Nanobody mutations against a Streptomyces peptidase inhibitor family I36 protein

Target, the I36 family protein: ALVAAALGLVMLQDAPSAEAAQGYERCPIGHACFFSERDGQGEMCGWYDDEEDWQKGIIVCDWGRDSAPRSAVNNGYQGDPLDDVQYYRGAAYEEPLGCLQSNEARNLSPVAVRSLKWLPDC

Starting nanobody binder (both chains are numbered sequentially): QVQLVESGGGLVQAGGSLRLSCAASGRPISEYDTGWFRQAPGKERDIVAAIERVGGFTYYADSVKGRFTISRDNAKNTVYLQMNSLKPEDTAVYYCNAEKRGRGSDSTEDSWGQGTQVTVSS

The predicted pose of the binder on its target:
Amino acid sequence: ALVAAALGLVMLQDAPSAEAAQGYERCPIGHACFFSERDGQGEMCGWYDDEEDWQKGIIVCDWGRDSAPRSAVNNGYQGDPLDDVQYYRGAAYEEPLGCLQSNEARNLSPVAVRSLKWLPDC
Amino acid sequence: QVQLVESGGGLVQAGGSLRLSCAASGRPISEYDTGWFRQAPGKERDIVAAIERVGGFTYYADSVKGRFTISRDNAKNTVYLQMNSLKPEDTAVYYCNAEKRGRGSDSTEDSWGQGTQVTVSS
């Protein structure tokens, strides 16, 4: 979030660039999305529900077989009971890597991600 | 438990079109992620296209992008696969699958239709 402070030092999180904001806008409401490039760029995979294995089932992340995601956004509904998302290196929620709070977007270390789970809090 | 019945398969010449239907009963199809898989003789069953229950987010295998379109009609409780520019390589039994996931500790529910044969002649 931004605070319009006329004179003070901006100690708030910087707003994303216009390019990054446009990249992240591709993530449908209610989803957490991961991108093959930084700043919401490149190929996208999105998840509305828990996903035990990005490479199995109906909703898969095909590019994720060969590439680590480089950015992510949690565009989940604010106020849902489970609105934060923890992501994992392994399938079946093994080896936690990080957690995105509601409305959080950030660049990621280039480590493979294989599963994710929605949580009430990070 | 949702029950699924595929229809619309048949014999078609290369370059032709078919529309497959997956009629659901017992439960609203809107509760499920749904997708089309196909299996050619001697091959694994592979995902072709998927549509999420929420928001209508879609996924397509690279081999069908631009030629196939998945869609859903919640009022008719039916998911469709429009297949254009068909190739002999598209010959397979096509299966509809409905998968119900969730957030937290929900069980995954998974139902398959019986399949419909698509044969593309040269």

All structures here are computed, so every effect on binding is a prediction and not a measurement.

Round 1. The binder carrying R103Y is predicted to underperform the baseline, the starting design, by a wide margin. In CDR3, R103 hydrogen-bonds to the backbone of target G30, Y48 and L82, forms a salt bridge with D80, and lies against L82 and W118. Tyrosine keeps none of this and only grazes target D49, while binder G102 loses its backbone hydrogen bond to target D50. Binder D33 and E52 pick up contacts with target Y48, but these apparently cannot replace arginine's positive charge and multiple hydrogen-bond donors. R103 stays.

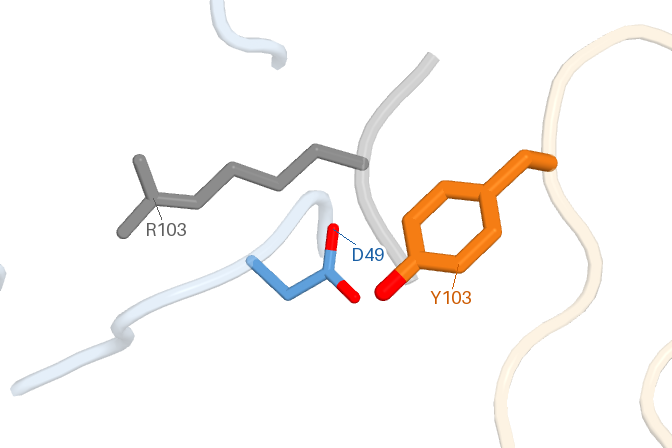
R103Y near target D49, with the old binder laid onto the new pose, the old side chain in gray, the new one in orange and target residues in blue. Here and below, any dashes link polar atoms that lie close in one sampled model; some don't hold up in repeat predictions, and the text doesn't count them.

Round 2. The model suggests that V54P leaves affinity lower than before. V54, in CDR2, rests against target Y48, whereas proline makes no lasting contact with the target. Losing this hydrophobic contact, perhaps along with some loop flexibility, seems to outweigh a new hydrogen bond between binder Y59 and target D62. Valine is kept.

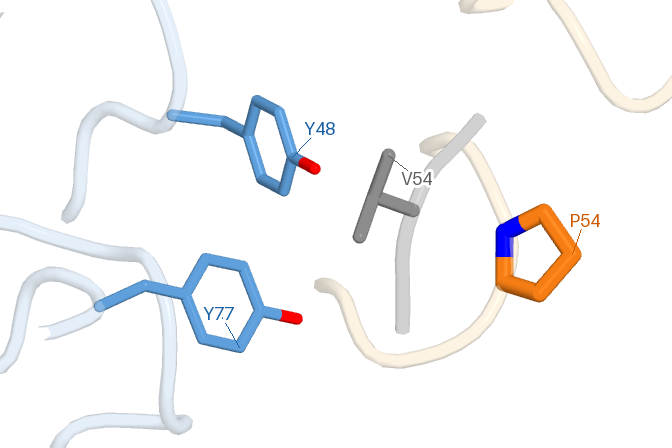
V54P with target Y48 and Y77.

Round 3. By the model's reckoning, the G102P variant is about as good a binder as the baseline. G102, in CDR3, shares a backbone-to-backbone hydrogen bond with target D50. Proline gives up that bond and only brushes D49 and D50, and binder R101 stops packing against target D49. The contacts do not explain why these losses cost so little here. The baseline is unchanged.

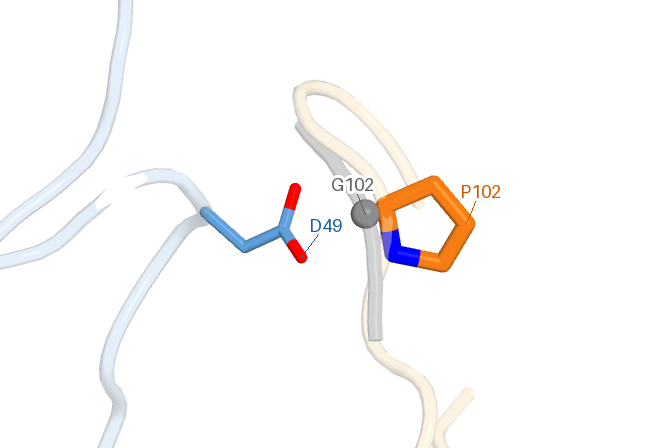
G102P beside target D49.

Round 4. G102S renders the binder no more or less sticky toward the target, as modeled. Serine preserves the backbone hydrogen bond to target D50 and adds no contact of its own. There seems to be room for a small side chain but no reward for it, so glycine remains.

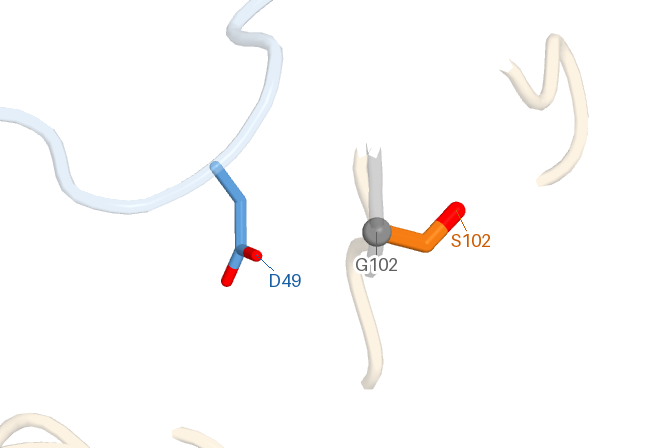
G102S beside target D49.

Round 5. With R103S, the binder is expected to underperform the baseline. Serine has no stable contact with the target, so arginine's backbone hydrogen bonds, salt bridge and packing all disappear. Binder D33 and E52 again gain contacts with target Y48, while binder A50 parts from target I58. Since both a large aromatic and a small polar residue fall short, the site probably depends on arginine's combination of reach, charge and donors. The mutation is dropped.

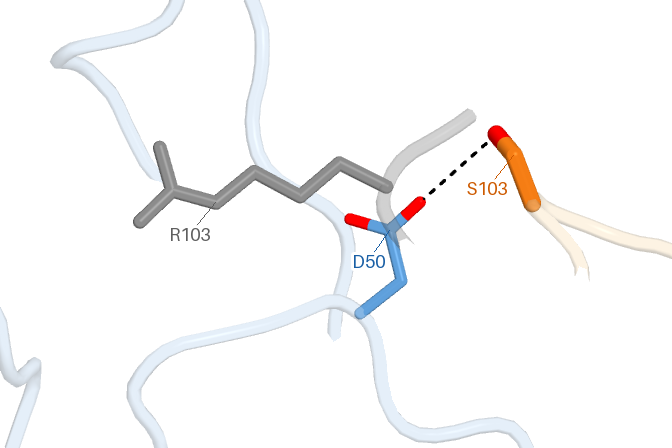
R103S near target D50, with the old binder laid onto the new pose.

Round 6. The model suggests that R53E, R101K and G102K together leave affinity lower than before. In CDR2, R53 lies against target Y48 and forms a salt bridge with D49; glutamate loses both and puts a negative charge beside D49. In CDR3, K101 keeps the salt bridge to target E51 but not the packing against D49, and K102 lacks the backbone bond to target D50. Charge reversal next to an acidic loop is a plausible cause, but this round cannot separate the three mutations. None is kept.

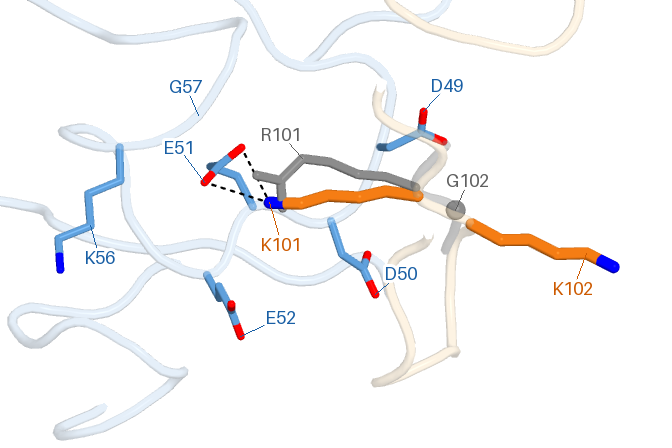
R101K and G102K with target D49, D50, E51, E52, K56 and G57.

Round 7. By the model's reckoning, the I29V variant binds about as well as the baseline. Neither isoleucine nor valine at this CDR1 position holds a contact with the target, which may be why removing a methyl group matters little. Binder framework residue I47 gains a contact with target I58 without evident benefit. I29 stays.

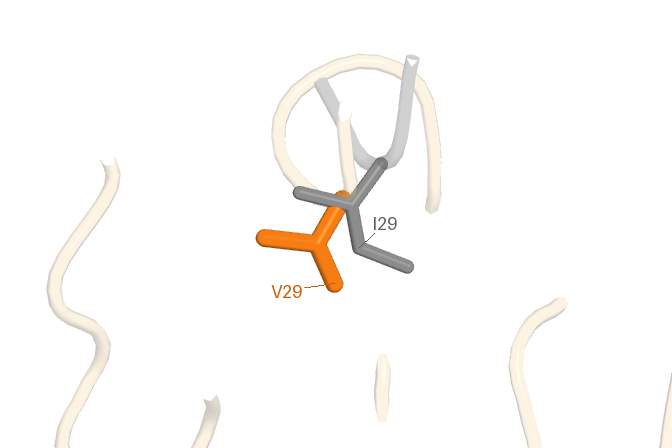
I29V, with no target residue close enough to be drawn.

Round 8. E99L leaves the binder's predicted stickiness about where it was. Glutamate and leucine at this CDR3 position both lie against target I58, suggesting that the carbon portion of either side chain is enough. Binder I47 and F57 gain contacts with target I58 and C45, respectively, while binder E52 loses its contact with target I59. The baseline keeps E99.

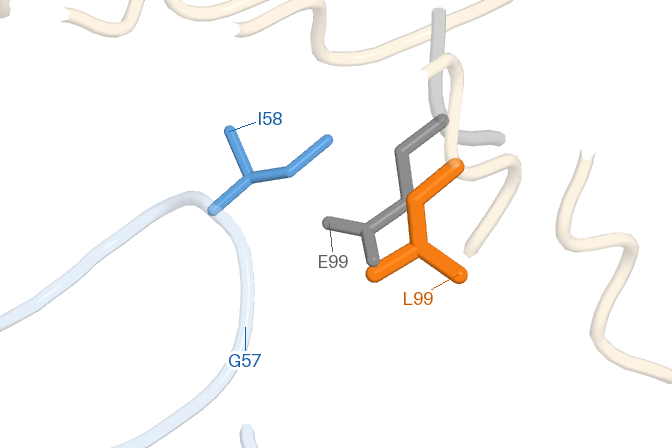
E99L with target G57 and I58.

Round 9. The binder carrying E52I is predicted to fall far short of the baseline. Binder E52, in CDR2, hydrogen-bonds to target H31 and leans on I59. Isoleucine keeps the I59 contact but cannot hydrogen-bond through its side chain, and binder R53 and R101 lose their packing against target Y48 and D49, respectively. The likely lesson is that H31 needs a polar partner, for which hydrophobic contact is no substitute. The mutation is discarded.

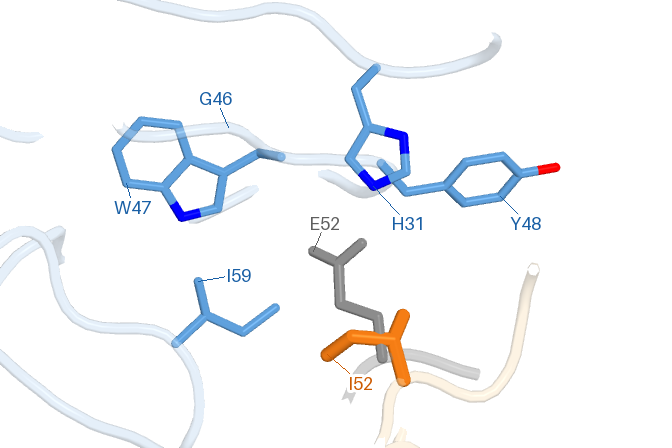
E52I with target H31, G46, W47, Y48 and I59.

Round 10. The model suggests that A98N leaves affinity roughly where it was. Alanine and asparagine at this CDR3 position each make only glancing contact with target I58, and nothing else shifts. The added amide appears to find no partner on the target, and A98 remains.

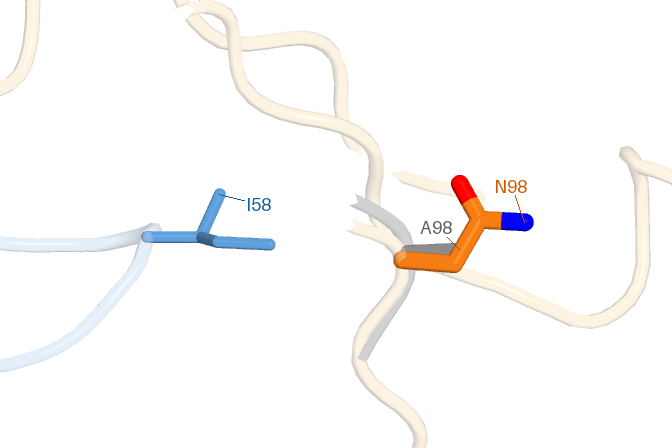
A98N near target I58.

Round 11. By the model's reckoning, the D33N, F57W and Y59E variant is a stronger binder than the baseline. In CDR1, D33 sits near the like charge of target D49, whereas neutral N33 settles against target I58 and I59. In CDR2, F57 contacts target P28 and M44, and the larger W57 covers P28, H31 and G46. Y59 lies along target V60 and D62, contacts that E59 gives up. Binder I47 also meets target I58, and binder D62 is no longer close to the like-charged target D62. Less repulsion and a broader aromatic face could both help, though no mutation can be credited alone. All three enter the new baseline.

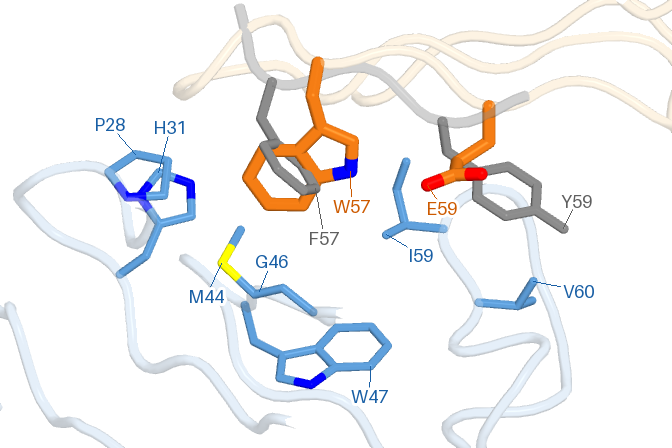
F57W and Y59E with target P28, H31, M44, G46, W47, I59 and V60.

Round 12. S105L renders the binder stickier toward the target in the prediction. Serine and leucine at this CDR3 position both just skim target D50, so direct contact does not explain the gain. Elsewhere, binder E52 gains a hydrogen bond to the backbone of target Y48, W57 reaches target M44, and E99 meets target G57. Binder E52, R53 and V54 lose packing with target I59, Y48 and H31, respectively. Leucine may act indirectly, through how the loop sits. It is carried forward.

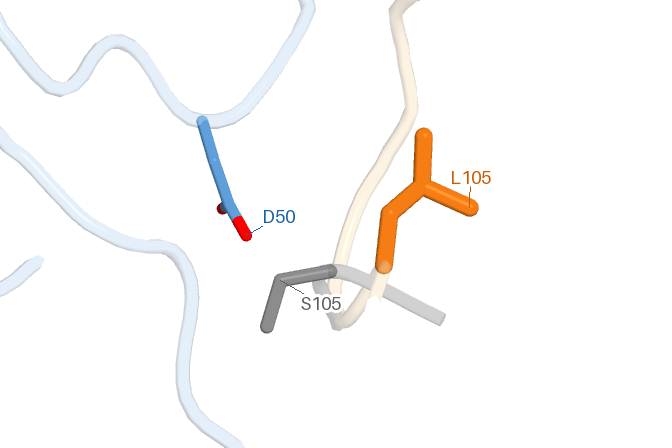
S105L near target D50.

Round 13. With R101I, the binder is expected to underperform the baseline substantially. R101 lies against target D49 and forms a salt bridge with E51. Isoleucine trades both for contact with D50, leaving a nonpolar side chain against three consecutive acidic residues. Binder E52 and R53 recover their packing with target I59 and Y48, but the missing positive charge probably matters more. R101 stays.

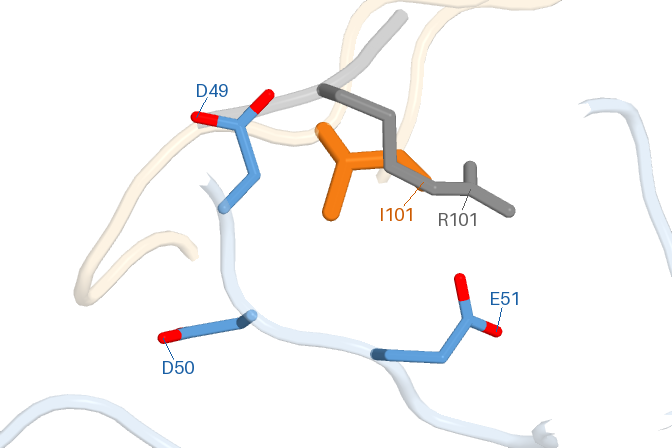
R101I with target D49, D50 and E51.

Round 14. The model suggests that G102P, now made on the updated baseline, leaves affinity lower than before. As in round 3, the backbone hydrogen bond to target D50 goes, as does binder R101's packing against target D49. Binder E52 and R53 regain contacts with target I59 and Y48. The same local losses were tolerated earlier, so the cost of proline seems to depend on the rest of the binder, in a way the contacts do not reveal. Glycine is retained.

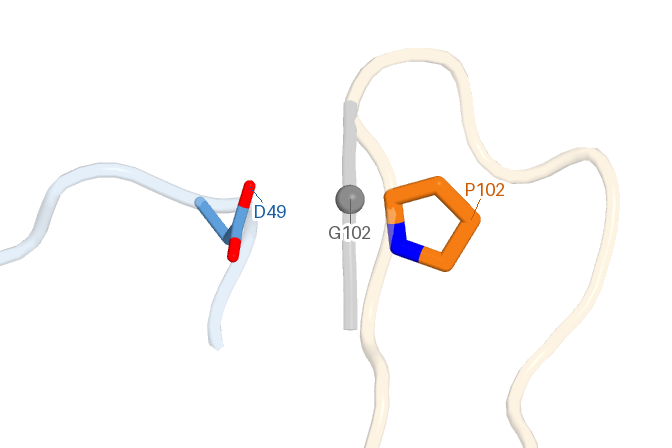
G102P on the updated baseline, beside target D49.

Round 15. By the model's reckoning, the E52D variant is a stronger binder than the baseline. Aspartate keeps the hydrogen bond to target H31 while giving up glutamate's packing against H31 and its bond to the Y48 backbone. Binder R53 returns to target Y48, and binder W57 and E59 gain contact with target I59, although N33 leaves target I58 and W57 leaves target H31. Read alongside round 9, this suggests that the H31 hydrogen bond is what counts, and that a shorter side chain lets its neighbors fit better. D52 joins the baseline.

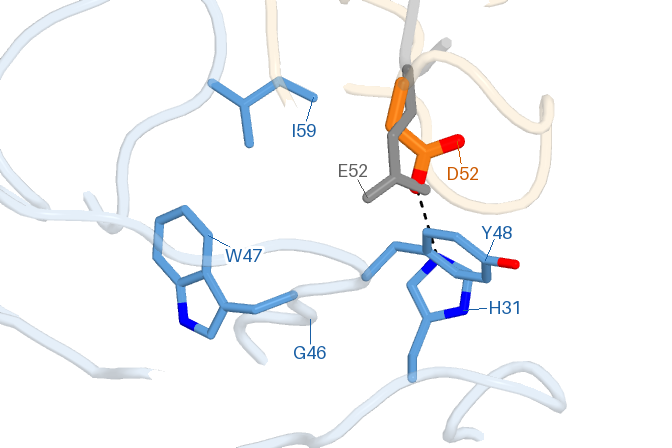
E52D with target H31, G46, W47, Y48 and I59.

Round 16. R101K makes the binder neither more nor less sticky, as far as the model can tell. Lysine preserves both the packing against target D49 and the salt bridge with E51, and only binder E99's contact with target G57 is lost. Set against isoleucine in round 13, this implies that a long, positive side chain matters more here than arginine in particular. The baseline keeps R101.

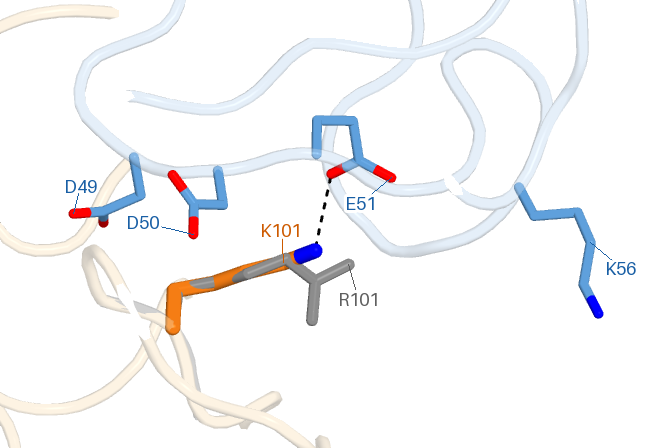
R101K with target D49, D50, E51 and K56.

Round 17. The binder carrying R103S, retested on the current baseline, is predicted to underperform it. Serine again loses all of arginine's contacts with target G30, Y48, D80, L82 and W118. Binder G102 also loses its bond to target D50, and binder A50 and N97 leave target I58, although N33 returns to it. The intervening gains do not appear to make this anchor dispensable, and R103 stays.

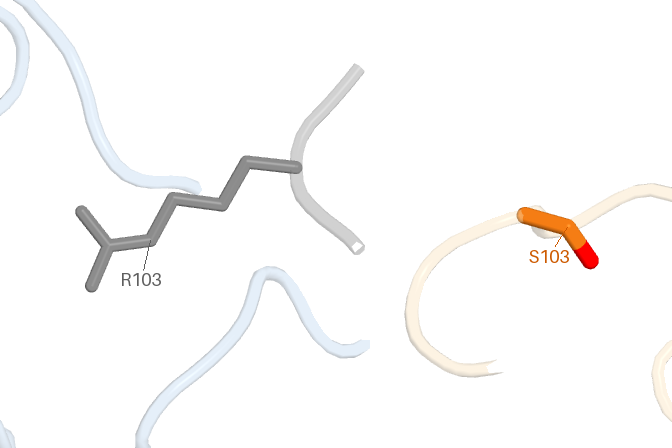
R103S with the old binder laid onto the new pose and no target residue close enough to be drawn.

The best design overall is the baseline from round 15, which carries D33N, E52D, F57W, Y59E and S105L. It is predicted to bind far better than the starting design, and its modeled interface is a confident one.

Final sequence: QVQLVESGGGLVQAGGSLRLSCAASGRPISEYNTGWFRQAPGKERDIVAAIDRVGGWTEYADSVKGRFTISRDNAKNTVYLQMNSLKPEDTAVYYCNAEKRGRGLDSTEDSWGQGTQVTVSS

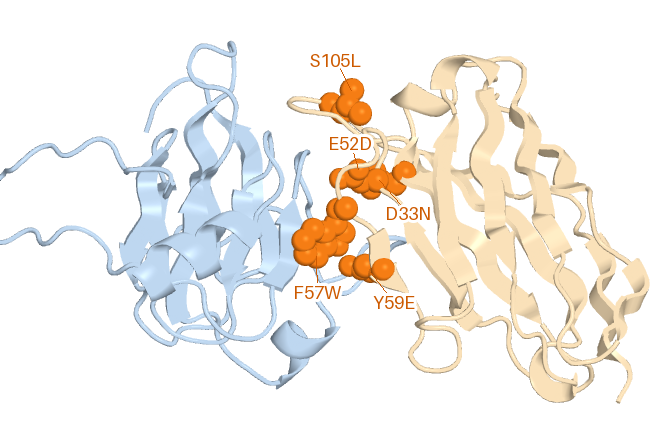
The whole final complex, with the target in pale blue, the binder in pale orange and the side chains that differ from the start as orange spheres.

The predictions favor a binder that meets this target's acidic loops with positive charge. Binder position 103 wants arginine, which links target D80, the backbone of G30, Y48 and L82, and the side chain of W118. Position 101 wants arginine or lysine for target E51. R53 pairs with target D49, although it was changed only alongside other mutations. Between these charges, binder G102 and G104 hydrogen-bond to target D50 through their backbones, and glycine or serine suits position 102.

At binder position 52, the predictions favor a hydrogen-bonding partner for target H31, with aspartate ahead of glutamate. Nonpolar contacts surround it: binder V54 meets target Y48, and W57 spreads over target P28, I59 and the M44–G46 strand. Target I58 is enclosed by binder F37, I47, A50, N97 and E99. N33, W57 and E59 are favored as a set, and L105 for reasons that remain unclear, while the mutations tried at binder positions 29, 98 and 99 make little difference.

The changes to avoid, on these predictions, are tyrosine or serine at binder position 103, isoleucine in place of the charged residues at 52 and 101, proline at 54 and, in the improved binder, proline at 102. Acidic side chains facing target D49 are probably best avoided as well.